# Editing an antibody Fv against an ArsR family regulator

The target is an ArsR family transcriptional regulator from the FCB group, possibly one domain of the full protein: MIKVVMVDIDFEVEAQILKALAHPTRLRIIEILQQEPICVKHIGGLMDVPQANLSQHLSILRNCGIVSCSRDGNRICYSIRDSRAAHILAVLKDHAFDQSV

The starting binder is an antibody Fv: VH: QVQLVQSGAELKKPGASVKLSCKASGYTFTDYYMSWVKQATGQGLEWIGEINPKSGKAYYNEKFKGRATLTADKSTSTAYMELRSLRSEDSAVYFCAREDKYGALDIWGTGTTVTVSS VL: DIQMTQSPSSLSASVGDRVTITCKASDHIDDFIAWYQQKPGQAPRLLISGLAPGITGVPSRFSGSGTGKDYTLTISSLQPEDFATYYCQQAYGEPITFGGGTKVEIK

Structure prediction before any mutation:
Amino acid sequence: MIKVVMVDIDFEVEAQILKALAHPTRLRIIEILQQEPICVKHIGGLMDVPQANLSQHLSILRNCGIVSCSRDGNRICYSIRDSRAAHILAVLKDHAFDQSV
Amino acid sequence: QVQLVQSGAELKKPGASVKLSCKASGYTFTDYYMSWVKQATGQGLEWIGEINPKSGKAYYNEKFKGRATLTADKSTSTAYMELRSLRSEDSAVYFCAREDKYGALDIWGTGTTVTVSS
Amino acid sequence: DIQMTQSPSSLSASVGDRVTITCKASDHIDDFIAWYQQKPGQAPRLLISGLAPGITGVPSRFSGSGTGKDYTLTISSLQPEDFATYYCQQAYGEPITFGGGTKVEIK
């Protein structure tokens, strides 16, 4: 009698992570945060997009657990919480580099 | 047990200064910002400012800048607020409160009543 | 300064009712929101920080929701001890600012 091997990957959770990253602005946010945590008075100064738009994208990333934020005096600090986002972006960058050479 | 113990009530005349204290216990004093909040009788809440006890850096509501001074003594785990050139509208209860990572005030002192009268 | 417009200024409700209190910020505050309960003669008490549940000693009937500029405190089943004034607060911008308060009276 052959036992069925159970798959232990939860594709629903992994799909939610990918869905949260499936936007140019959110990928750019991850790229900025990948180097180190960023503390700013206003995140709109980091990118050429309206602050309302940035706020929506940050909310999506935060609600999925991809980024975290905290207050430090008059600055708001953001960092990557879930390393899957950084790893996915790294894979995308490696693919683009391979095609350019 | 996390506590903020504030100094006792103050009765002052217009033009005087007052220095209020807030002694922290039950947590690492230098790990959290300390806010100061004013509440006049029957009124809402007004933020005065905050201090980082680790660095001594303070940030102020513009309404109080120039009259309020926030300090912290790491060795005694005590935050201070000095308010100069007192006026009758400074009569209020003054709270110190610890900030969490979102800037929410998770632990409050019991308040110090300041009364300014001629 | 980011203004917090809280509504209603007062309300009356019965024990067991679902109560909602709203705050609208004049600019995006990115979930840097807090909610407080204050009873006469007492310091305010933190109920909700950053929409997160689980603050020690706060009943689960209190919950926060919202995004961007629009935030709501919900009391799912009002209890007699919930008679108090409630305040919202933002900490995204400097200065930290509070809503004007909502007085909850129990019928």

The site spans helix residues such as Ile43, Ser55 and Arg62, strand residues Cys69 to Asp72, Ile76 and Tyr78, and loop residues Lys41, His42, Gly73 and Asn74. At the start, VH Glu50 and VH Glu99 form salt bridges with Arg71, VL Asp31 pairs with Arg62, and VL Phe32 lies across the strands.

Binder residues carry a VH or VL label, and unlabelled residues are the target's. Numbering runs sequentially along each chain, without an antibody numbering scheme. Each step edits the parent sequence, meaning the best design so far. All structures and binding changes here are computed, and none is confirmed by measurement.

## Step 1: VH tyrosine 59 to valine, VL tyrosine 92 to leucine

The prediction places this pair far below the parent sequence. VH Tyr59 rests on Gly73 and Asn74, and VL Tyr92 on Ile76. Smaller aliphatic side chains may not reach those surfaces, but the variant has no reliable pose to inspect.

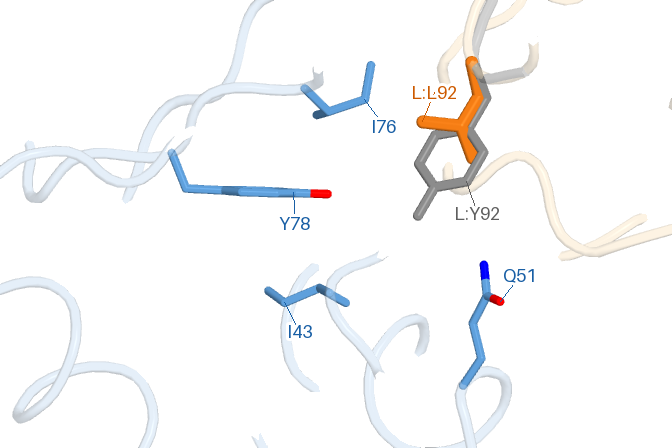
VL tyrosine 92 to leucine, overlaid on the parent pose near Ile43, Ile76 and Tyr78, with the old side chain gray, the new one orange and target residues blue. Here and below, any dashes link polar atoms that lie close in one sampled model; the text counts only contacts that most of the models share.

## Step 2: VL phenylalanine 32 to leucine, VL alanine 91 to isoleucine

With these edits, predicted affinity falls sharply. VL Phe32 covers Cys69, Ser70, Arg71 and Ile76, while the backbone of VL Ala91 hydrogen bonds to Arg71. No convincing complex emerges. Losing the broad ring or crowding that bond could be responsible.

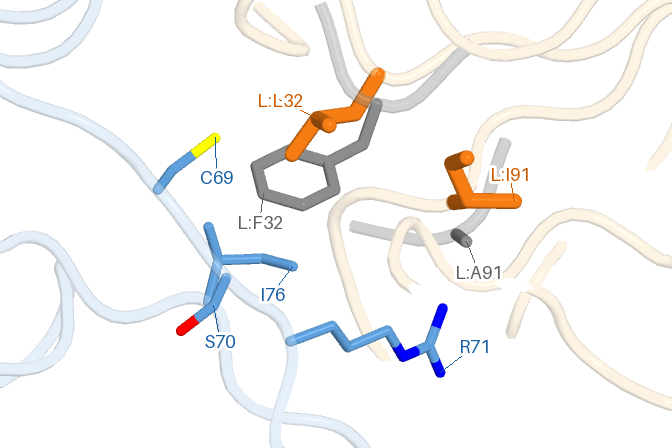
VL phenylalanine 32 to leucine and VL alanine 91 to isoleucine, with Cys69, Ser70, Arg71 and Ile76.

## Step 3: VL glycine 54 to aspartate, VL tyrosine 92 to arginine

Carrying both edits, the binder is predicted to attach more firmly. VL Arg92 keeps the tyrosine's contact with Ile76 and adds a hydrogen bond to the backbone of Lys41. Arginine suits this double job, with a long stem for packing and a tip that donates hydrogen bonds. Nearby, VL Leu51 meets Arg62, while VL Phe32 loses Ser70 and Arg71.

VL position 54 makes no lasting contact either way, so the arginine is the likelier contributor, though it is not tested alone. Both edits join the parent sequence.

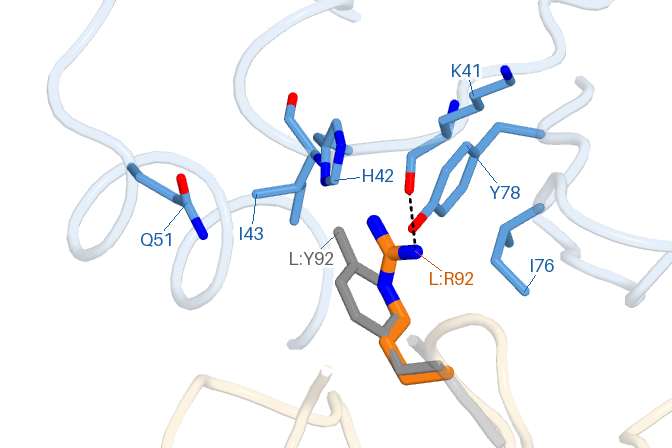
VL tyrosine 92 to arginine, with Lys41, His42, Ile43, Ile76 and Tyr78.

## Step 4: VH tyrosine 102 to glutamate, VL aspartate 30 to glutamine

When these edits enter the parent sequence, modelled binding is greatly weakened. VH Tyr102 only grazes Cys69 and Arg71, and VL Asp30 hydrogen bonds to Ser55. The pair removes a ring and relocates a negative charge, but without a dependable pose the cause stays open.

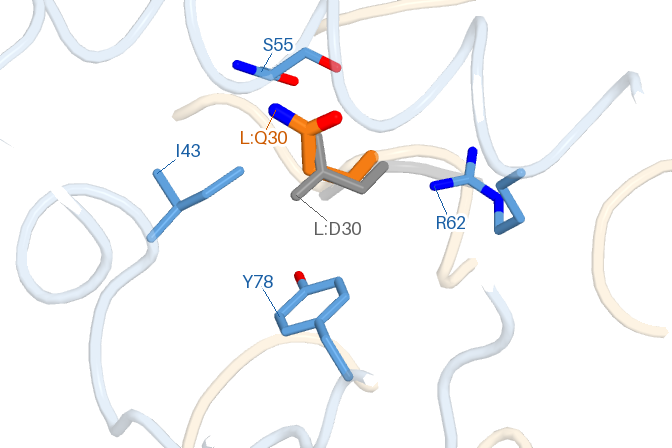
VL aspartate 30 to glutamine, overlaid on the parent pose near Ile43, Ser55, Arg62 and Tyr78.

## Step 5: VH leucine 105 to phenylalanine

This edit is expected to leave binding about as it is. Neither side chain holds a contact with the target, so the larger ring appears to have nothing to offer. The parent sequence keeps its leucine.

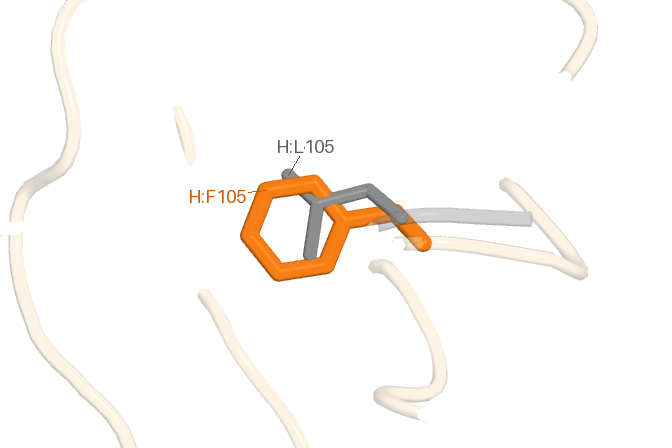
VH leucine 105 to phenylalanine, with no target residue near enough to draw.

## Step 6: VH aspartate 100 to threonine, VL proline 95 to threonine

Against the parent sequence, this pair is predicted to make a better binder. Neither position touches the target consistently, before or after. Yet VL Phe32 regains Ser70, the backbone of VL Gly93 hydrogen bonds to Arg71, and VL Glu94 settles against Lys41.

Replacing a rigid proline may let the third VL loop adjust, although the VH edit could matter too. Both threonines are carried forward.

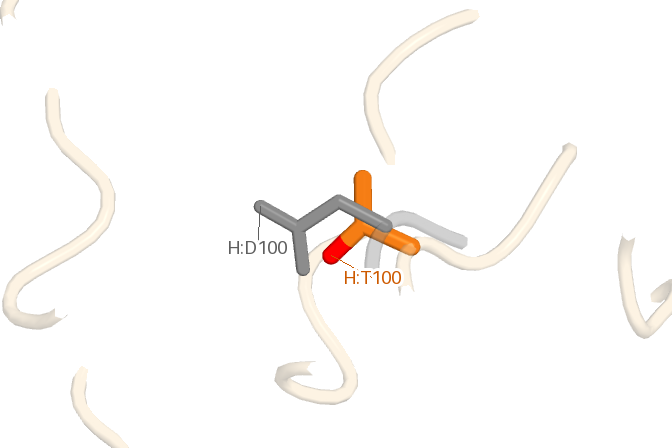
VH aspartate 100 to threonine, with no target residue close enough to show.

## Step 7: VL aspartate 30 to glutamate

The model ranks this single edit above the parent sequence. VL Glu30 trades the hydrogen bond to Ser55 for one to Tyr78 and packs against Ile43. VL Arg92 also gains a hydrogen bond to Tyr78.

Glutamate has the same charge as aspartate and one more methylene, so the benefit plausibly comes from reaching a different partner. The edit is kept.

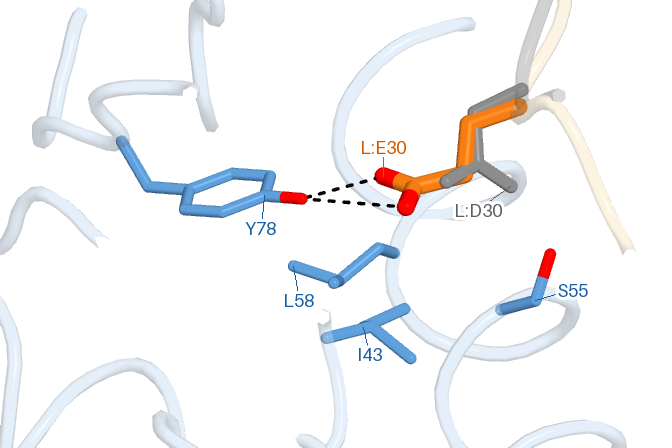
VL aspartate 30 to glutamate, with Ile43, Ser55, Leu58 and Tyr78.

## Step 8: VH tyrosine 102 to histidine, VL phenylalanine 32 to lysine

With this pair introduced, computed affinity drops steeply. No trustworthy pose is found. Lysine puts a charge where a ring covered Cys69, Ser70 and Ile76, close to the positive Arg71, which seems a poor match. VH Tyr102 has now changed in two unfavorable pairs, so its light contact may also matter.

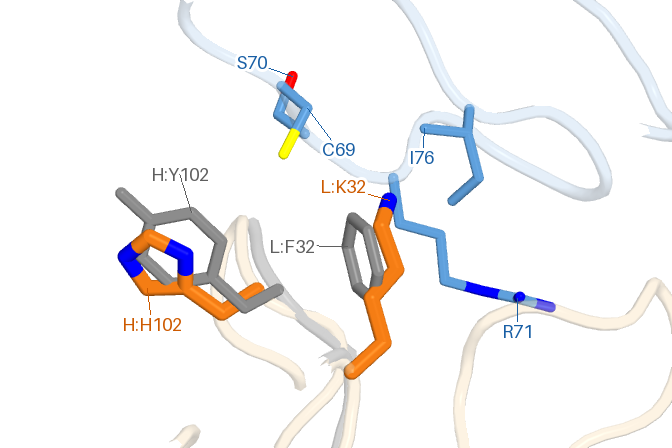
VL phenylalanine 32 to lysine and VH tyrosine 102 to histidine, overlaid on the parent pose by Cys69, Ser70, Arg71 and Ile76.

## Step 9: VL leucine 51 to aspartate, VL glutamate 94 to leucine

Carrying these edits, the binder is expected to attach far less firmly. VL Asp51 hardly reaches Arg62, where the leucine packed, so opposite charges yield no salt bridge. VL Leu94 retains the Asn74 contact and the backbone bond to Arg71, but loses the glutamate's packing on Lys41 and hydrogen bond to His42.

A nonpolar side chain probably suits that polar loop badly, though either edit may carry the cost.

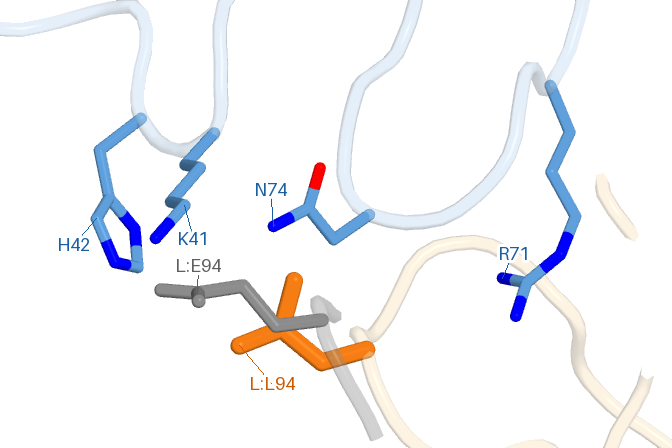
VL glutamate 94 to leucine, with Lys41, His42, Arg71 and Asn74.

## Step 10: VL phenylalanine 32 to tryptophan, VL arginine 92 to tyrosine

Introducing these two aromatics greatly weakens predicted binding. VL Trp32 keeps the phenylalanine's contacts and adds Arg71. VL Tyr92 stays on Ile76 and bonds to Ser55, but gives up Lys41, His42, Ile43 and Tyr78. VL Glu30 also loses Tyr78, and VL His28 leaves Ala52 and Ser55.

Losing the arginine's network is a plausible cause, as is the bulk of the tryptophan.

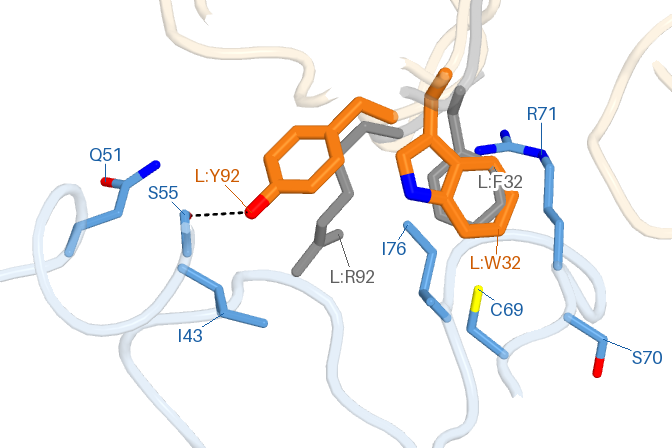
VL arginine 92 to tyrosine and VL phenylalanine 32 to tryptophan, with Ile43, Ser55, Cys69, Arg71 and Ile76.

## Step 11: VH tyrosine 59 to alanine, VL arginine 92 to leucine

These edits are expected to weaken binding severely. VH Ala59 no longer reaches Gly73 or Asn74. VL Leu92 keeps only Ile76, having no side-chain donor for Lys41 or Tyr78. VL Glu30 picks up a bond to Ser55, which apparently cannot offset losses on both chains.

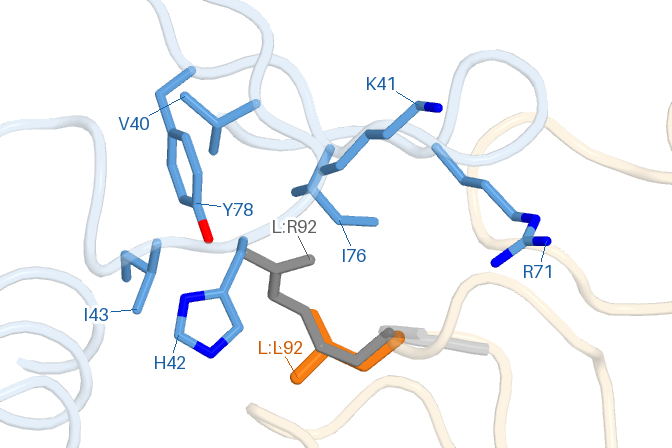
VL arginine 92 to leucine, with Lys41, His42, Ile43, Ile76 and Tyr78.

## Step 12: VH lysine 101 to glutamine, VH glycine 103 to tryptophan

Against the parent sequence, this pair is predicted to make a much poorer binder. VH Lys101 packed on Ser70 and shared a backbone hydrogen bond with Arg71, which VH Gly103 just brushed. The variant binds in a different pose, with both new residues bonding to Asn74 and VH Trp103 lying against Lys41 and His42. The original pose may lack room for tryptophan.

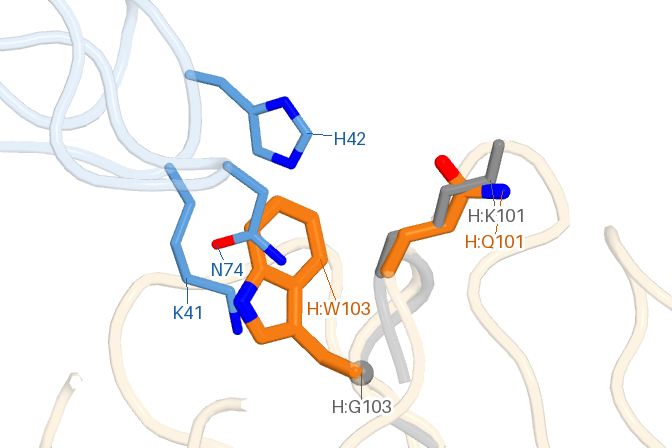
VH glycine 103 to tryptophan and VH lysine 101 to glutamine, with the parent laid onto the new pose by Lys41, His42 and Asn74.

## Step 13: VH lysine 101 to glutamine, VL isoleucine 96 to tryptophan

The calculation puts this combination far below the parent sequence. Both original residues contact Arg71, and the variant finds no credible pose. Tryptophan might crowd the arginine, but the glutamine is shared with the previous step and remains a suspect.

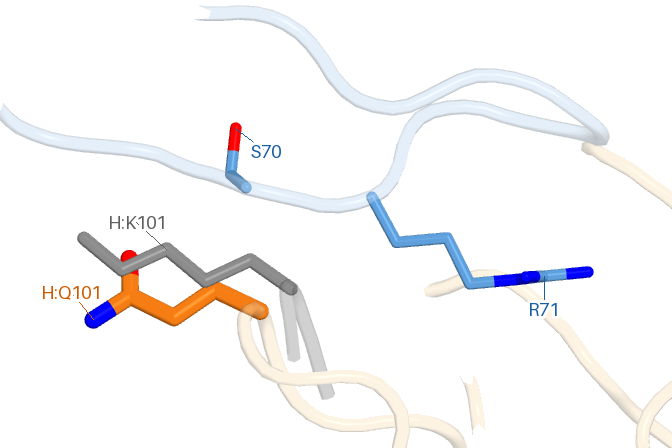
VH lysine 101 to glutamine, overlaid on the parent pose beside Ser70 and Arg71.

## Step 14: VL glutamate 30 to phenylalanine

With this edit alone, predicted affinity plunges. The binder adopts another pose, in which VL Phe30 leaves Ile43 and Tyr78, packs on Asp48, Val49 and Pro50, and makes a backbone bond to Gln51. The ring cannot replace the carboxylate's hydrogen bond, which suggests this spot needs polarity as well as reach.

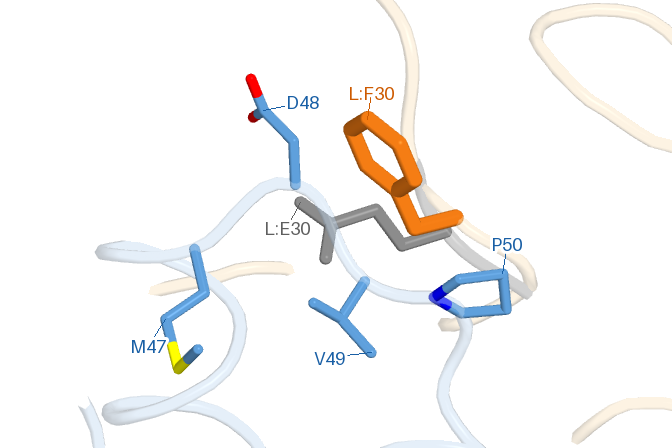
VL glutamate 30 to phenylalanine, with the parent laid onto the new pose near Asp48, Val49 and Pro50.

## Step 15: VH tyrosine 59 to tryptophan

Carrying this edit, the binder is modelled as attaching much less firmly. VH Trp59 loses Gly73 and Asn74, and the pose shifts. VH Glu50 slips off Gly73, VL His28 off Ala52 and VL Arg92 off His42. Together with the valine and alanine variants, this suggests the loop needs tyrosine's particular shape, since a larger ring does not substitute.

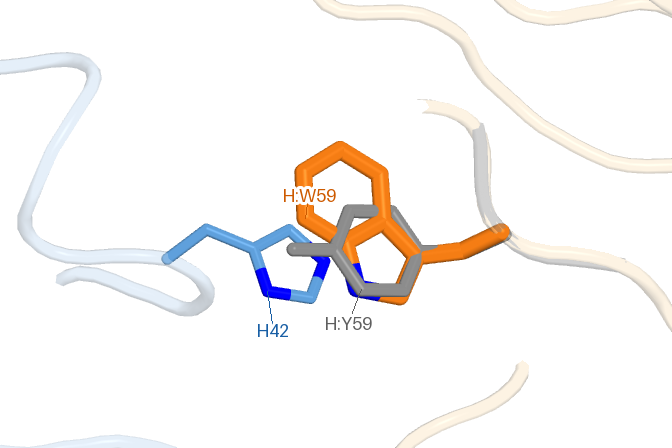
VH tyrosine 59 to tryptophan, with the parent laid onto the new pose and His42 drawn.

## Step 16: VL arginine 92 to phenylalanine, VL threonine 95 to proline

When this pair is introduced, computed binding is much weakened. VL Phe92 packs on Ile43 and Ile76 but drops His42 and both hydrogen bonds. VL Glu30 loses Tyr78 as well. VL Pro95 makes no lasting contact, yet the bond from VL Gly93 to Arg71 disappears. That bond arrived in step 6, which fits a role for the threonine in loop shape without isolating it.

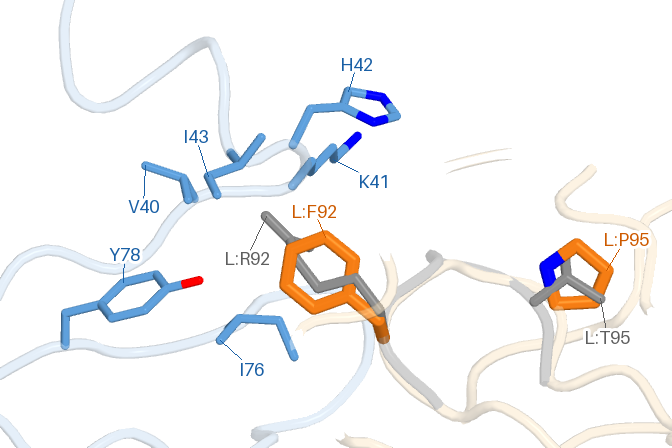
VL arginine 92 to phenylalanine and VL threonine 95 to proline, with Lys41, His42, Ile43, Ile76 and Tyr78.

## The final design

The best design is the one from step 7, predicted to bind far better than the start and with a confidently modelled interface. It carries VH Thr100, VL Glu30, VL Asp54, VL Arg92 and VL Thr95.

Its sequence is: VH: QVQLVQSGAELKKPGASVKLSCKASGYTFTDYYMSWVKQATGQGLEWIGEINPKSGKAYYNEKFKGRATLTADKSTSTAYMELRSLRSEDSAVYFCARETKYGALDIWGTGTTVTVSS VL: DIQMTQSPSSLSASVGDRVTITCKASDHIEDFIAWYQQKPGQAPRLLISGLAPDITGVPSRFSGSGTGKDYTLTISSLQPEDFATYYCQQARGETITFGGGTKVEIK

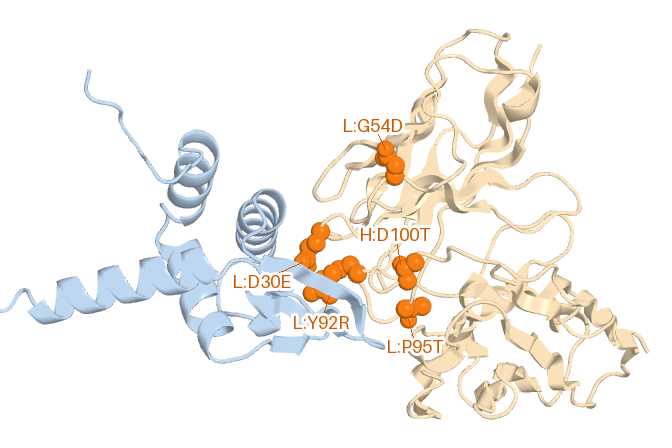
The whole final complex, with the target pale blue, the binder pale orange and side chains that differ from the start as orange spheres.

## What this target wants from a binder

The predictions favor surrounding Arg71 with acids at VH 50 and VH 99, backbone hydrogen bonds from VH 101 and VL 91, 93 and 94, and packing from VL Ile96. Tyrosines at VH 33 and VH 59 cover the turn around Gly73, VL Phe32 covers Cys69, Ser70 and Ile76, and VL Asp31 and VL Leu51 hold Arg62.

From Lys41 to Ile43 and across to Tyr78, they favor long side chains that both pack and hydrogen bond: arginine at VL 92 and glutamate at VL 30 and VL 94. The threonines at VH 100 and VL 95 may help indirectly.

They argue against phenylalanine at VL 30 and tryptophan at VH 59, each tested alone. Paired edits also caution against hydrophobic replacements for VL Arg92 or VL Glu94, changing VL Phe32, and adding bulk around Arg71.